# Side-chain swaps in a nanobody against a plant BPL/LPL domain protein

A glutamate on a helix, beside a strand with backbone available for hydrogen bonding, marked the site studied here. The target was a BPL/LPL catalytic domain-containing protein from green plants (Viridiplantae), and the binder was a nanobody. All structures were predicted, and all binding outcomes were estimated from computed interface scores, not measured.

Target sequence: MTGGLQNGARPVMRMLRLKGFPIFQQLLLEERLLRTSNDNWCVINDGTSPPAIVMGISGKPEKLLDVEKVVKDDLCVIKRFSGGGTVVVDEDTLFVSLICSRSAVPDLQLYPRHIMNWTELLYVPVFEKVHGFKLREHDYVFNDRKFGGNAQSITKNRWLHHTSFLWDYRDSRMAYLKVPERAPAYRQARDHSDFICRLQDFFPSREYFVDTIAEGLEHHFILGEENLNDVVDEFAERSHISSTNVLSRDDLAASLKHLS

Starting nanobody: QVQLVESGGGLVQAGGSLRLSCAASGFTSSGGAMAWFRRAPGKEREFVAYIGWTGKRTEYTDSVKGRFTISRDHAKNTVSLQMNSLRPEDTAVYYCAKIGFSYGEPFSYWGQGTRVTVSA

Structure prediction before any mutation:
Amino acid sequence: MTGGLQNGARPVMRMLRLKGFPIFQQLLLEERLLRTSNDNWCVINDGTSPPAIVMGISGKPEKLLDVEKVVKDDLCVIKRFSGGGTVVVDEDTLFVSLICSRSAVPDLQLYPRHIMNWTELLYVPVFEKVHGFKLREHDYVFNDRKFGGNAQSITKNRWLHHTSFLWDYRDSRMAYLKVPERAPAYRQARDHSDFICRLQDFFPSREYFVDTIAEGLEHHFILGEENLNDVVDEFAERSHISSTNVLSRDDLAASLKHLS
Amino acid sequence: QVQLVESGGGLVQAGGSLRLSCAASGFTSSGGAMAWFRRAPGKEREFVAYIGWTGKRTEYTDSVKGRFTISRDHAKNTVSLQMNSLRPEDTAVYYCAKIGFSYGEPFSYWGQGTRVTVSA
């Protein structure tokens, strides 16, 4: 008779709504929650500062970045604990991270494709007013233009799916990124300006978008709002091996040697 | 320090109406699901109505559907239960509850209750 039985079907999800939170600290928190919590979480960060480059765990700067420009401009480069591609993040990037137990979505197999497909279902009502929402490979698109990129980390009994959404972007910051050797097929060699789009063109405000995400989550979860300080205090003493790190200037310099 | 305080209970004739209110104070976050439960004399506490964080998703136990309406006001940090067409079997102490993350229970914060008596 315990554990939310009175409404029967939906598990509880703990929700953190952050604004302007540094992305490195967000990624450290996400990894800690994945590895040391048994609860279901949604972490939303409405913009981040300072700007940074975030690479998947296997990313190589010399293949993915204009390393000379990055070093010249002293831009922070982070390797995250999850796989996937490379993004430039800033005050106009919105993050939504789902960190869940295996049981959070009944019958979900914990493989990247199955989790990706389920998240498309989650986001249908969020984007229902915009034509052409779909998942293409690892990206959320309107028709053939990307507005969100996804990456995952999966353990035996828990999974994480995190998304960087483009509320807006600056062409000057996109210039740090090379077109990867293994670009998505639907990109068809387009430049960034033809390949991506901005959520600000489709939603009236960031607050509305975040509220709509919360509404979409309520189809699947009973939501409770958390306060960051309480969460930090709860998990302060829990240790885990961290894979999230900032690349040093020496690391970036070593990649320049490979270029020369 | 956190507190849920119910009000609006009382004695009412069958077919009448009451509006219960629950004021939340002292919580570090104002969001999260809330619900009403009731305990009739000699019975276990039972679910009555649920309202989600956004106020848009509601759920009701079958015996009150169409008669009771749950709503919330984020500006006042309150949840209300409008009870219409009351029946003697609705007699109970009504409790406001808020989602928490305490061990094993989704609703961890509870008010003291407000008594509703429906006379024939």

Numbering ran sequentially along each chain and followed no antibody scheme. In the starting model, the nanobody's CDR2 loop met that glutamate, target E218, while CDR1 and CDR3 lay along the target strand from I222 to E225. Each step applied one or two swaps to the working design, the best variant up to that point.

## Step 1: R57→Y and G104→S

Binder R57, in CDR2, rested against target E218 and R10, close to the latter's like charge. Binder G104, in CDR3, had no consistent partner. With tyrosine and serine in their places, the variant was far inferior by the score. It could not be placed reliably on the target, and this step alone could not separate the two swaps.

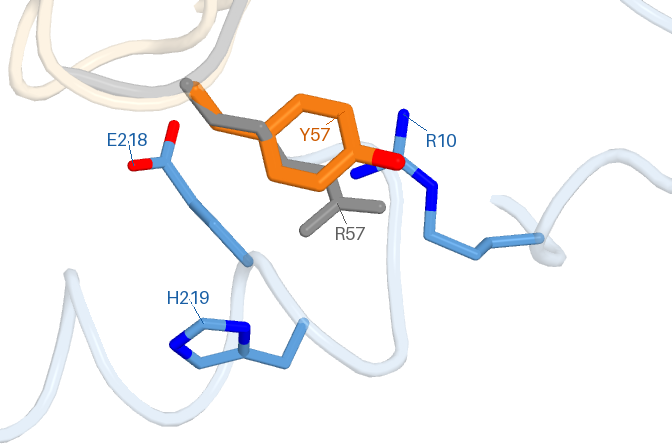
The R57→Y swap, with the old side chain in gray, the new one in orange and target R10, E218 and H219 in blue. Dashes in these pictures mark polar contacts in a single prediction; the description keeps to bonds found in a majority of the models.

## Step 2: G52→Y and F107→I

Tyrosine replaced CDR2 residue G52, which only grazed target E218, and isoleucine replaced CDR3 residue F107, which made no lasting contact. The pair proved far inferior by the score and gave no dependable pose. A ring at position 52 may have crowded the target helix, although losing F107 could also have unsettled CDR3.

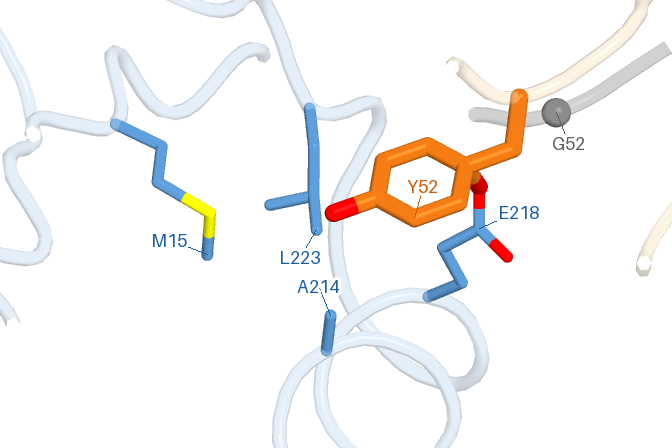
The G52→Y swap beside target M15, A214, E218 and L223.

## Step 3: G104→F

Binder G104, which had no regular contact with the target, became phenylalanine. By the score, the result was inferior to the working design. Its placement was uncertain, so contacts offered no explanation. Glycine permits backbone angles that other residues resist, and CDR3 may have needed that freedom.

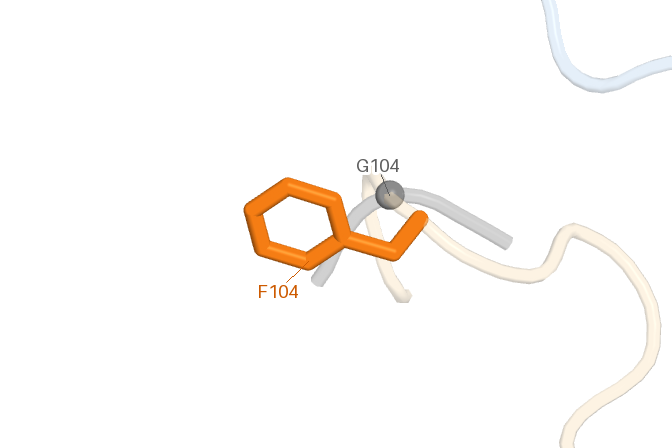
The G104→F swap, with no target residue near enough to be drawn.

## Step 4: T28→H and A33→L

Both swaps fell in CDR1. Binder T28 touched target N227 and hydrogen-bonded to D230, while binder A33 shared a backbone-to-backbone hydrogen bond with target L223.

The score placed this variant as far inferior, and no trustworthy pose emerged. Histidine may have been unable to reproduce threonine's short hydrogen bond, or leucine's bulk may have held the two backbones apart.

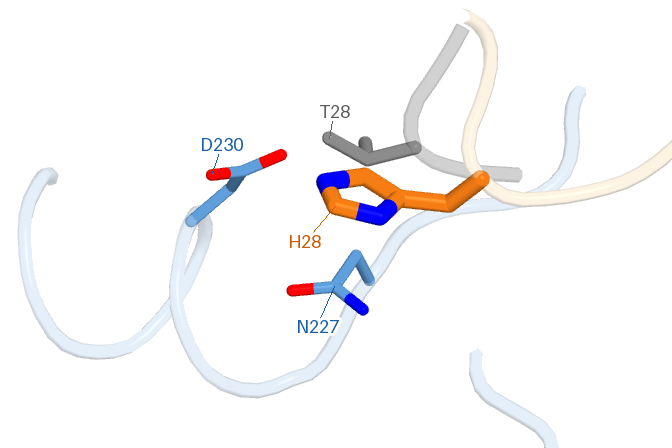
The T28→H swap near target N227 and D230, with the variant superimposed on the earlier design's pose.

## Step 5: G52→N

Binder G52, lying just within reach of target E218, was changed alone to asparagine. The variant was far inferior by the score, with no well-defined pose. Since even a modest polar side chain was poorly tolerated, the position probably lacked room or required glycine's backbone geometry. Either reading also fitted the tyrosine of step 2.

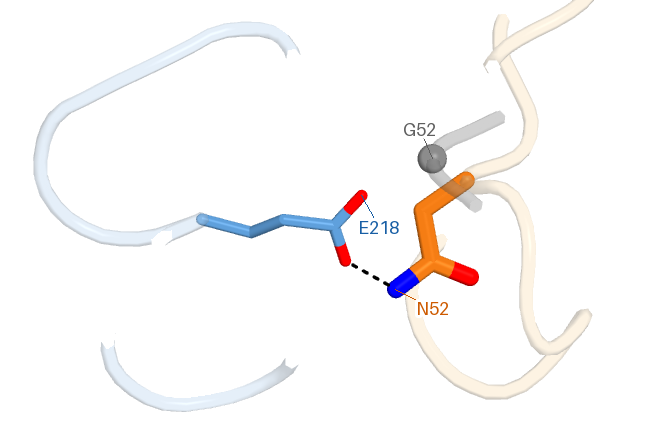
The G52→N swap next to target E218.

## Step 6: W53→R

Arginine replaced CDR2 residue W53, whose rings lay against target M15, R17, L223 and E225 and whose backbone hydrogen-bonded to E218. This gave a design far inferior by the score. No reliable pose was available, but a positive charge would plausibly have been unwelcome beside target R17 and the nonpolar M15 and L223.

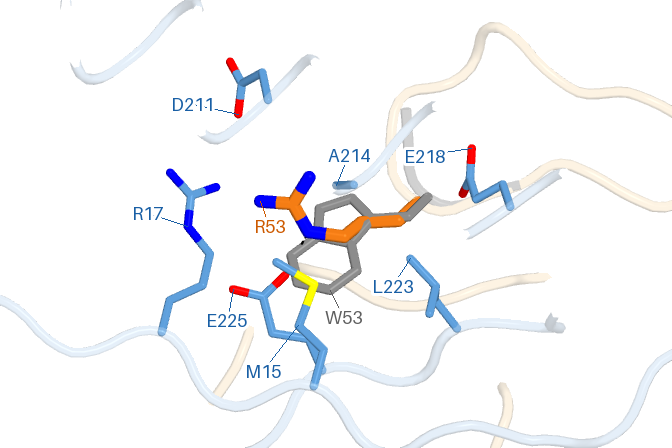
The W53→R swap among target M15, R17, D211, A214, E218, L223 and E225.

## Step 7: R57→Y

Tyrosine again replaced binder R57, the neighbor of target R10 and E218, this time without a second swap. The outcome was far inferior by the score, and the pose was unresolved.

This swap was therefore sufficient for a loss like that in step 1. Arginine's attraction to the acidic E218 may have outweighed its repulsion from R10, or a rigid ring may have fitted poorly between them. The starting nanobody remained the working design.

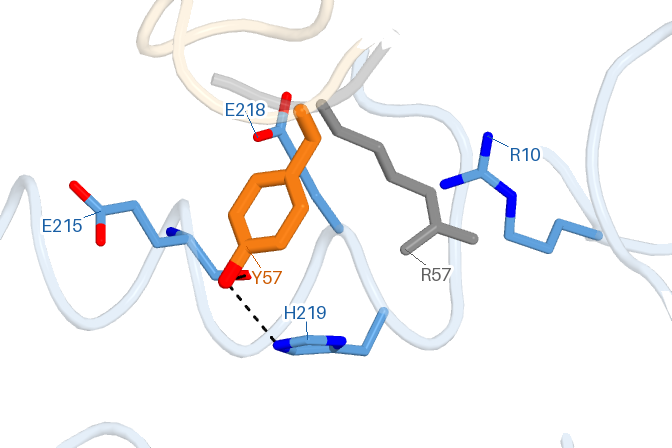
The R57→Y swap with target R10, E215, E218 and H219.

## Step 8: I99→V

In CDR3, I99 sat against target V12, I222 and G224. Valine shortened it by one carbon. The variant was superior by the score and became the working design.

V99 touched the same three residues, so the contacts did not explain the gain. The smaller side chain, still branched at its β-carbon, may have settled more easily against the target strands.

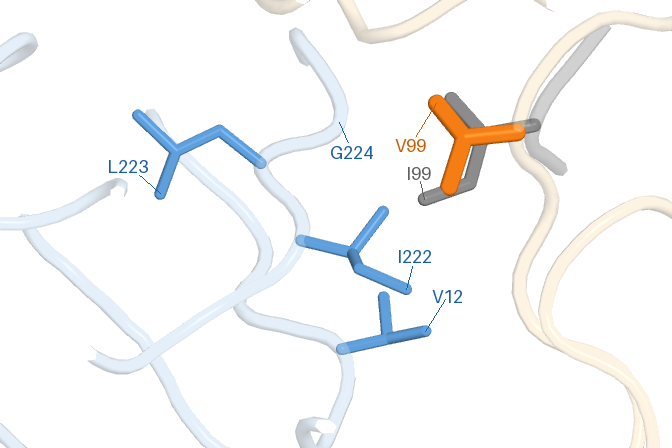
The I99→V swap facing target V12, I222, L223 and G224.

## Step 9: Y103→V

Valine replaced Y103, a CDR3 residue without a persistent target contact. The two designs were about level by the score, and the swap was not kept. V103 likewise found no partner, while binder W53 lost a contact with target A214. The ring at position 103 appeared to contribute little.

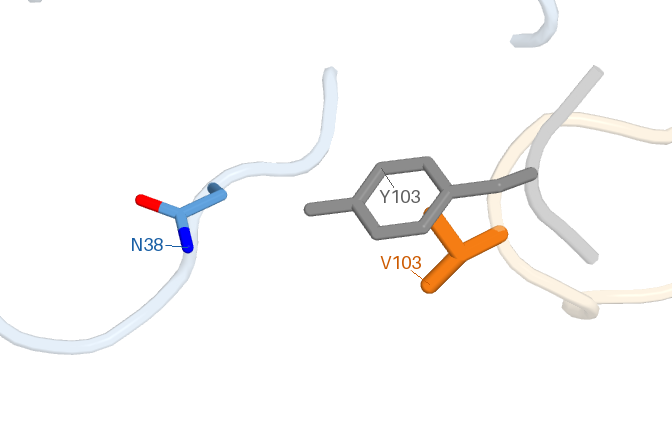
The Y103→V swap with target N38.

## Step 10: W53→Y

In the working design, binder W53 touched target M15, R17, A214, L223 and E225, with its backbone bonded to E218. Changing it to tyrosine produced a variant superior by the score, which was carried forward.

Y53 gave up the R17 contact but kept the others. Its binder neighbor T54 gained both packing and a backbone hydrogen bond with target E218, suggesting that the smaller ring let CDR2 sit more snugly on the helix.

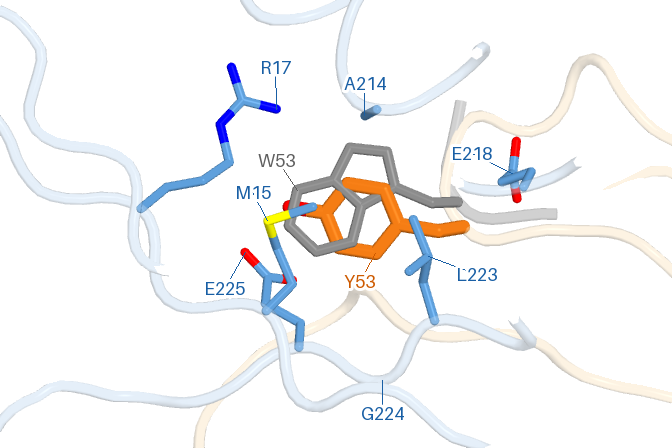
The W53→Y swap surrounded by target M15, R17, A214, E218, L223, G224 and E225.

## Step 11: Y50→P

Proline replaced Y50, which leaned on target L5 and I222 from the beginning of CDR2. By the score, this design was far inferior.

P50 reached only L5, and binder T54 lost its recently gained contacts with target E218. New hydrogen bonds, from binder S29 to target E225 and from binder R57 to the E218 backbone, did not compensate. Proline removed both an aromatic ring and a backbone NH, probably leaving I222 less covered and distorting the base of the loop.

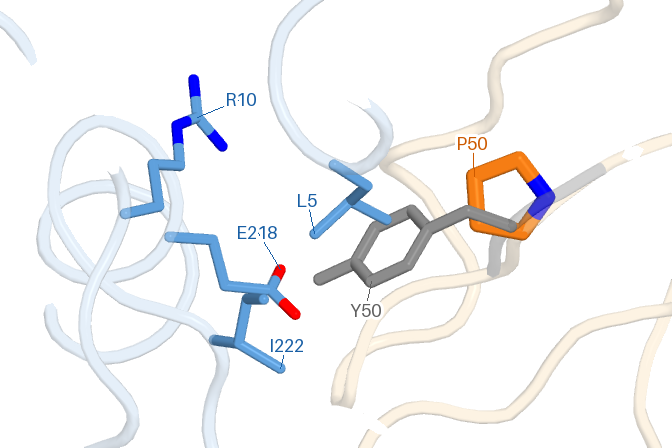
The Y50→P swap near target L5, R10, E218 and I222.

## Step 12: V99→F

Binder V99, in contact with target V12, I222 and G224, was enlarged to phenylalanine. The variant came out inferior by the score.

F99 added a contact with target L223, but binder G31 lost its backbone hydrogen bond to target E225 in exchange for one joining both backbones, and binder F101 lost touch with target G224. The ring seemed to gain its extra contact by displacing its neighbors.

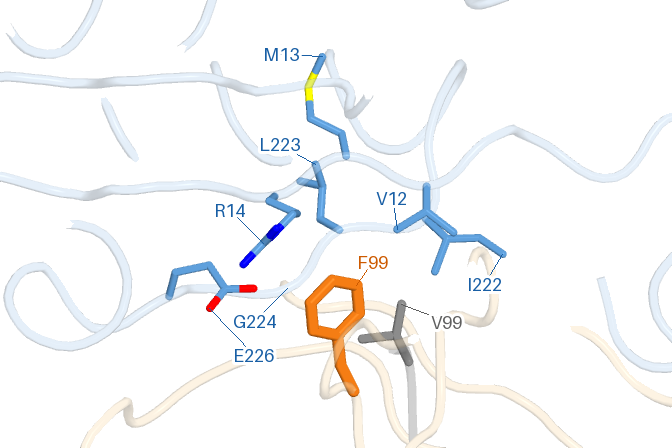
The V99→F swap with target V12, M13, R14, I222, L223, G224 and E226.

## Step 13: E59→Q and V99→F

Phenylalanine again replaced binder V99 over target V12, I222 and G224, while glutamine replaced CDR2 residue E59, the salt-bridge partner of target R10. Together the swaps were far inferior by the score.

Q59 lost the bridge and instead hydrogen-bonded to target M1 and T2, and F99 touched only V12 and I222. The drop exceeded that for V99→F alone, suggesting that bonds to a probably flexible chain end were a poor substitute for the charge pair.

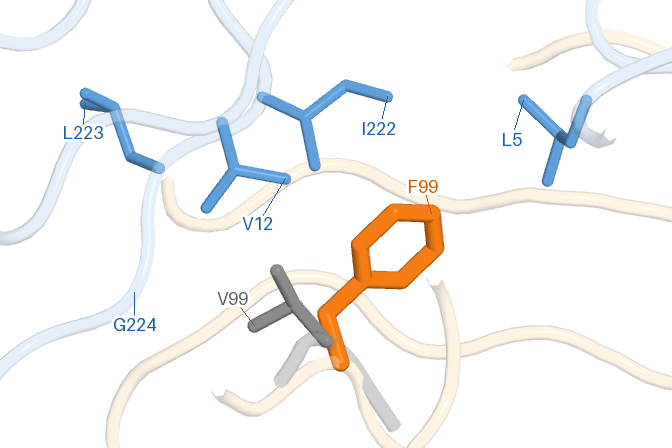
The V99→F swap beside target L5, V12, I222, L223 and G224.

## Step 14: Y53→L and Y103→S

Leucine replaced binder Y53, which contacted target M15, A214, L223 and E225 and bonded to E218 through its backbone. Serine replaced binder Y103, which had no stable partner. The variant was superior by the score, and both swaps entered the working design.

L53 retained the backbone bond and the L223 and E225 contacts, while S103 remained unengaged. A compact nonpolar residue at position 53 may have suited the site, in keeping with step 10, but neither swap was tested alone.

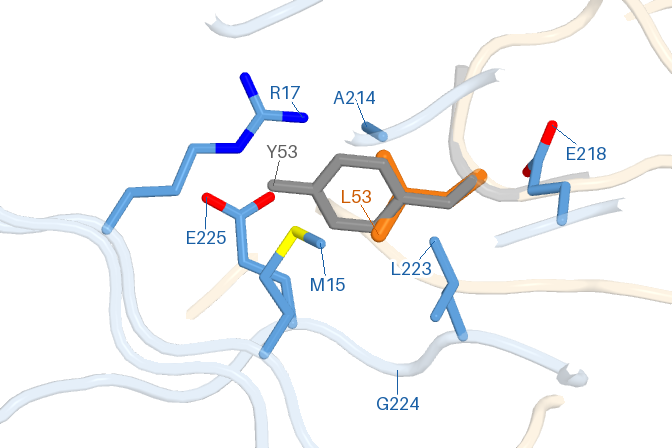
The Y53→L swap among target M15, R17, A214, E218, L223, G224 and E225.

## Step 15: V99→L

Binder V99, now touching target V12 and I222, became leucine. The result was inferior by the score, so valine stayed.

L99 additionally reached target L223, and binder L53 gained contacts with M15 and G224, but binder S29 came away from target E225. As with phenylalanine, a longer reach brought no advantage, probably because the space best accommodated a short side chain.

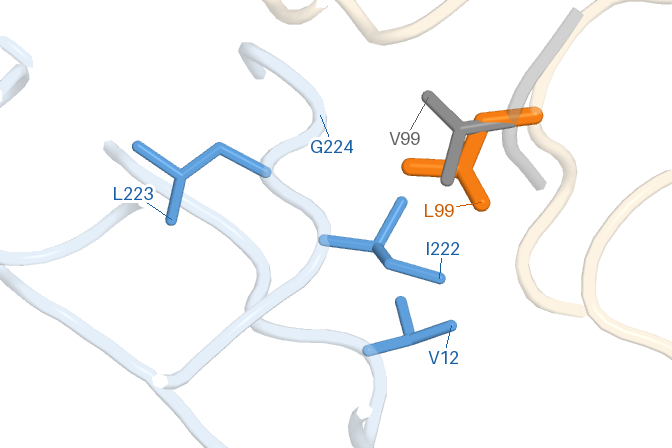
The V99→L swap opposite target V12, I222, L223 and G224.

## The resulting design

The best variant in the series was that of step 14. It differed from the start by I99→V, W53→L and Y103→S, was far superior by the score, and had a confidently predicted interface.

Final nanobody: QVQLVESGGGLVQAGGSLRLSCAASGFTSSGGAMAWFRRAPGKEREFVAYIGLTGKRTEYTDSVKGRFTISRDHAKNTVSLQMNSLRPEDTAVYYCAKVGFSSGEPFSYWGQGTRVTVSA

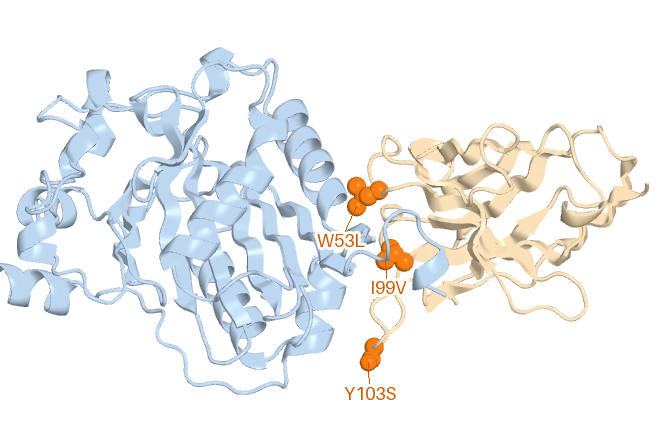
The whole final complex, with the target in pale blue, the binder in pale orange and the side chains that differ from the start as orange spheres.

## What the predictions favored

At the target helix, the predictions favored a CDR2 gathered around E218, with glycine at binder position 52, a hydrogen-bonding threonine at 54 and arginine at 57. Position 53 did best with an uncharged side chain smaller than tryptophan, resting on target L223. Salt bridges flanked this cluster, joining binder K56 to target E215 and binder E59 to target R10, although T54 and K56 were never varied.

Along the target strands, the preferred surface was nonpolar and closely fitted. Valine at binder position 99 covered target V12 and I222, supported by binder Y50 and the unvaried F101 and P106. In CDR1, A33 paired with the backbone of target L223, and T28 hydrogen-bonded to target D230. Binder position 103 tolerated smaller residues.

The predictions disfavored the added side chains at binder position 52, arginine at 53, tyrosine at 57, proline at 50, phenylalanine at 104 and every residue tried at 99 that was larger than valine. Neutralizing E59 and enlarging T28 and A33 also appeared best avoided, although that evidence came only from paired swaps.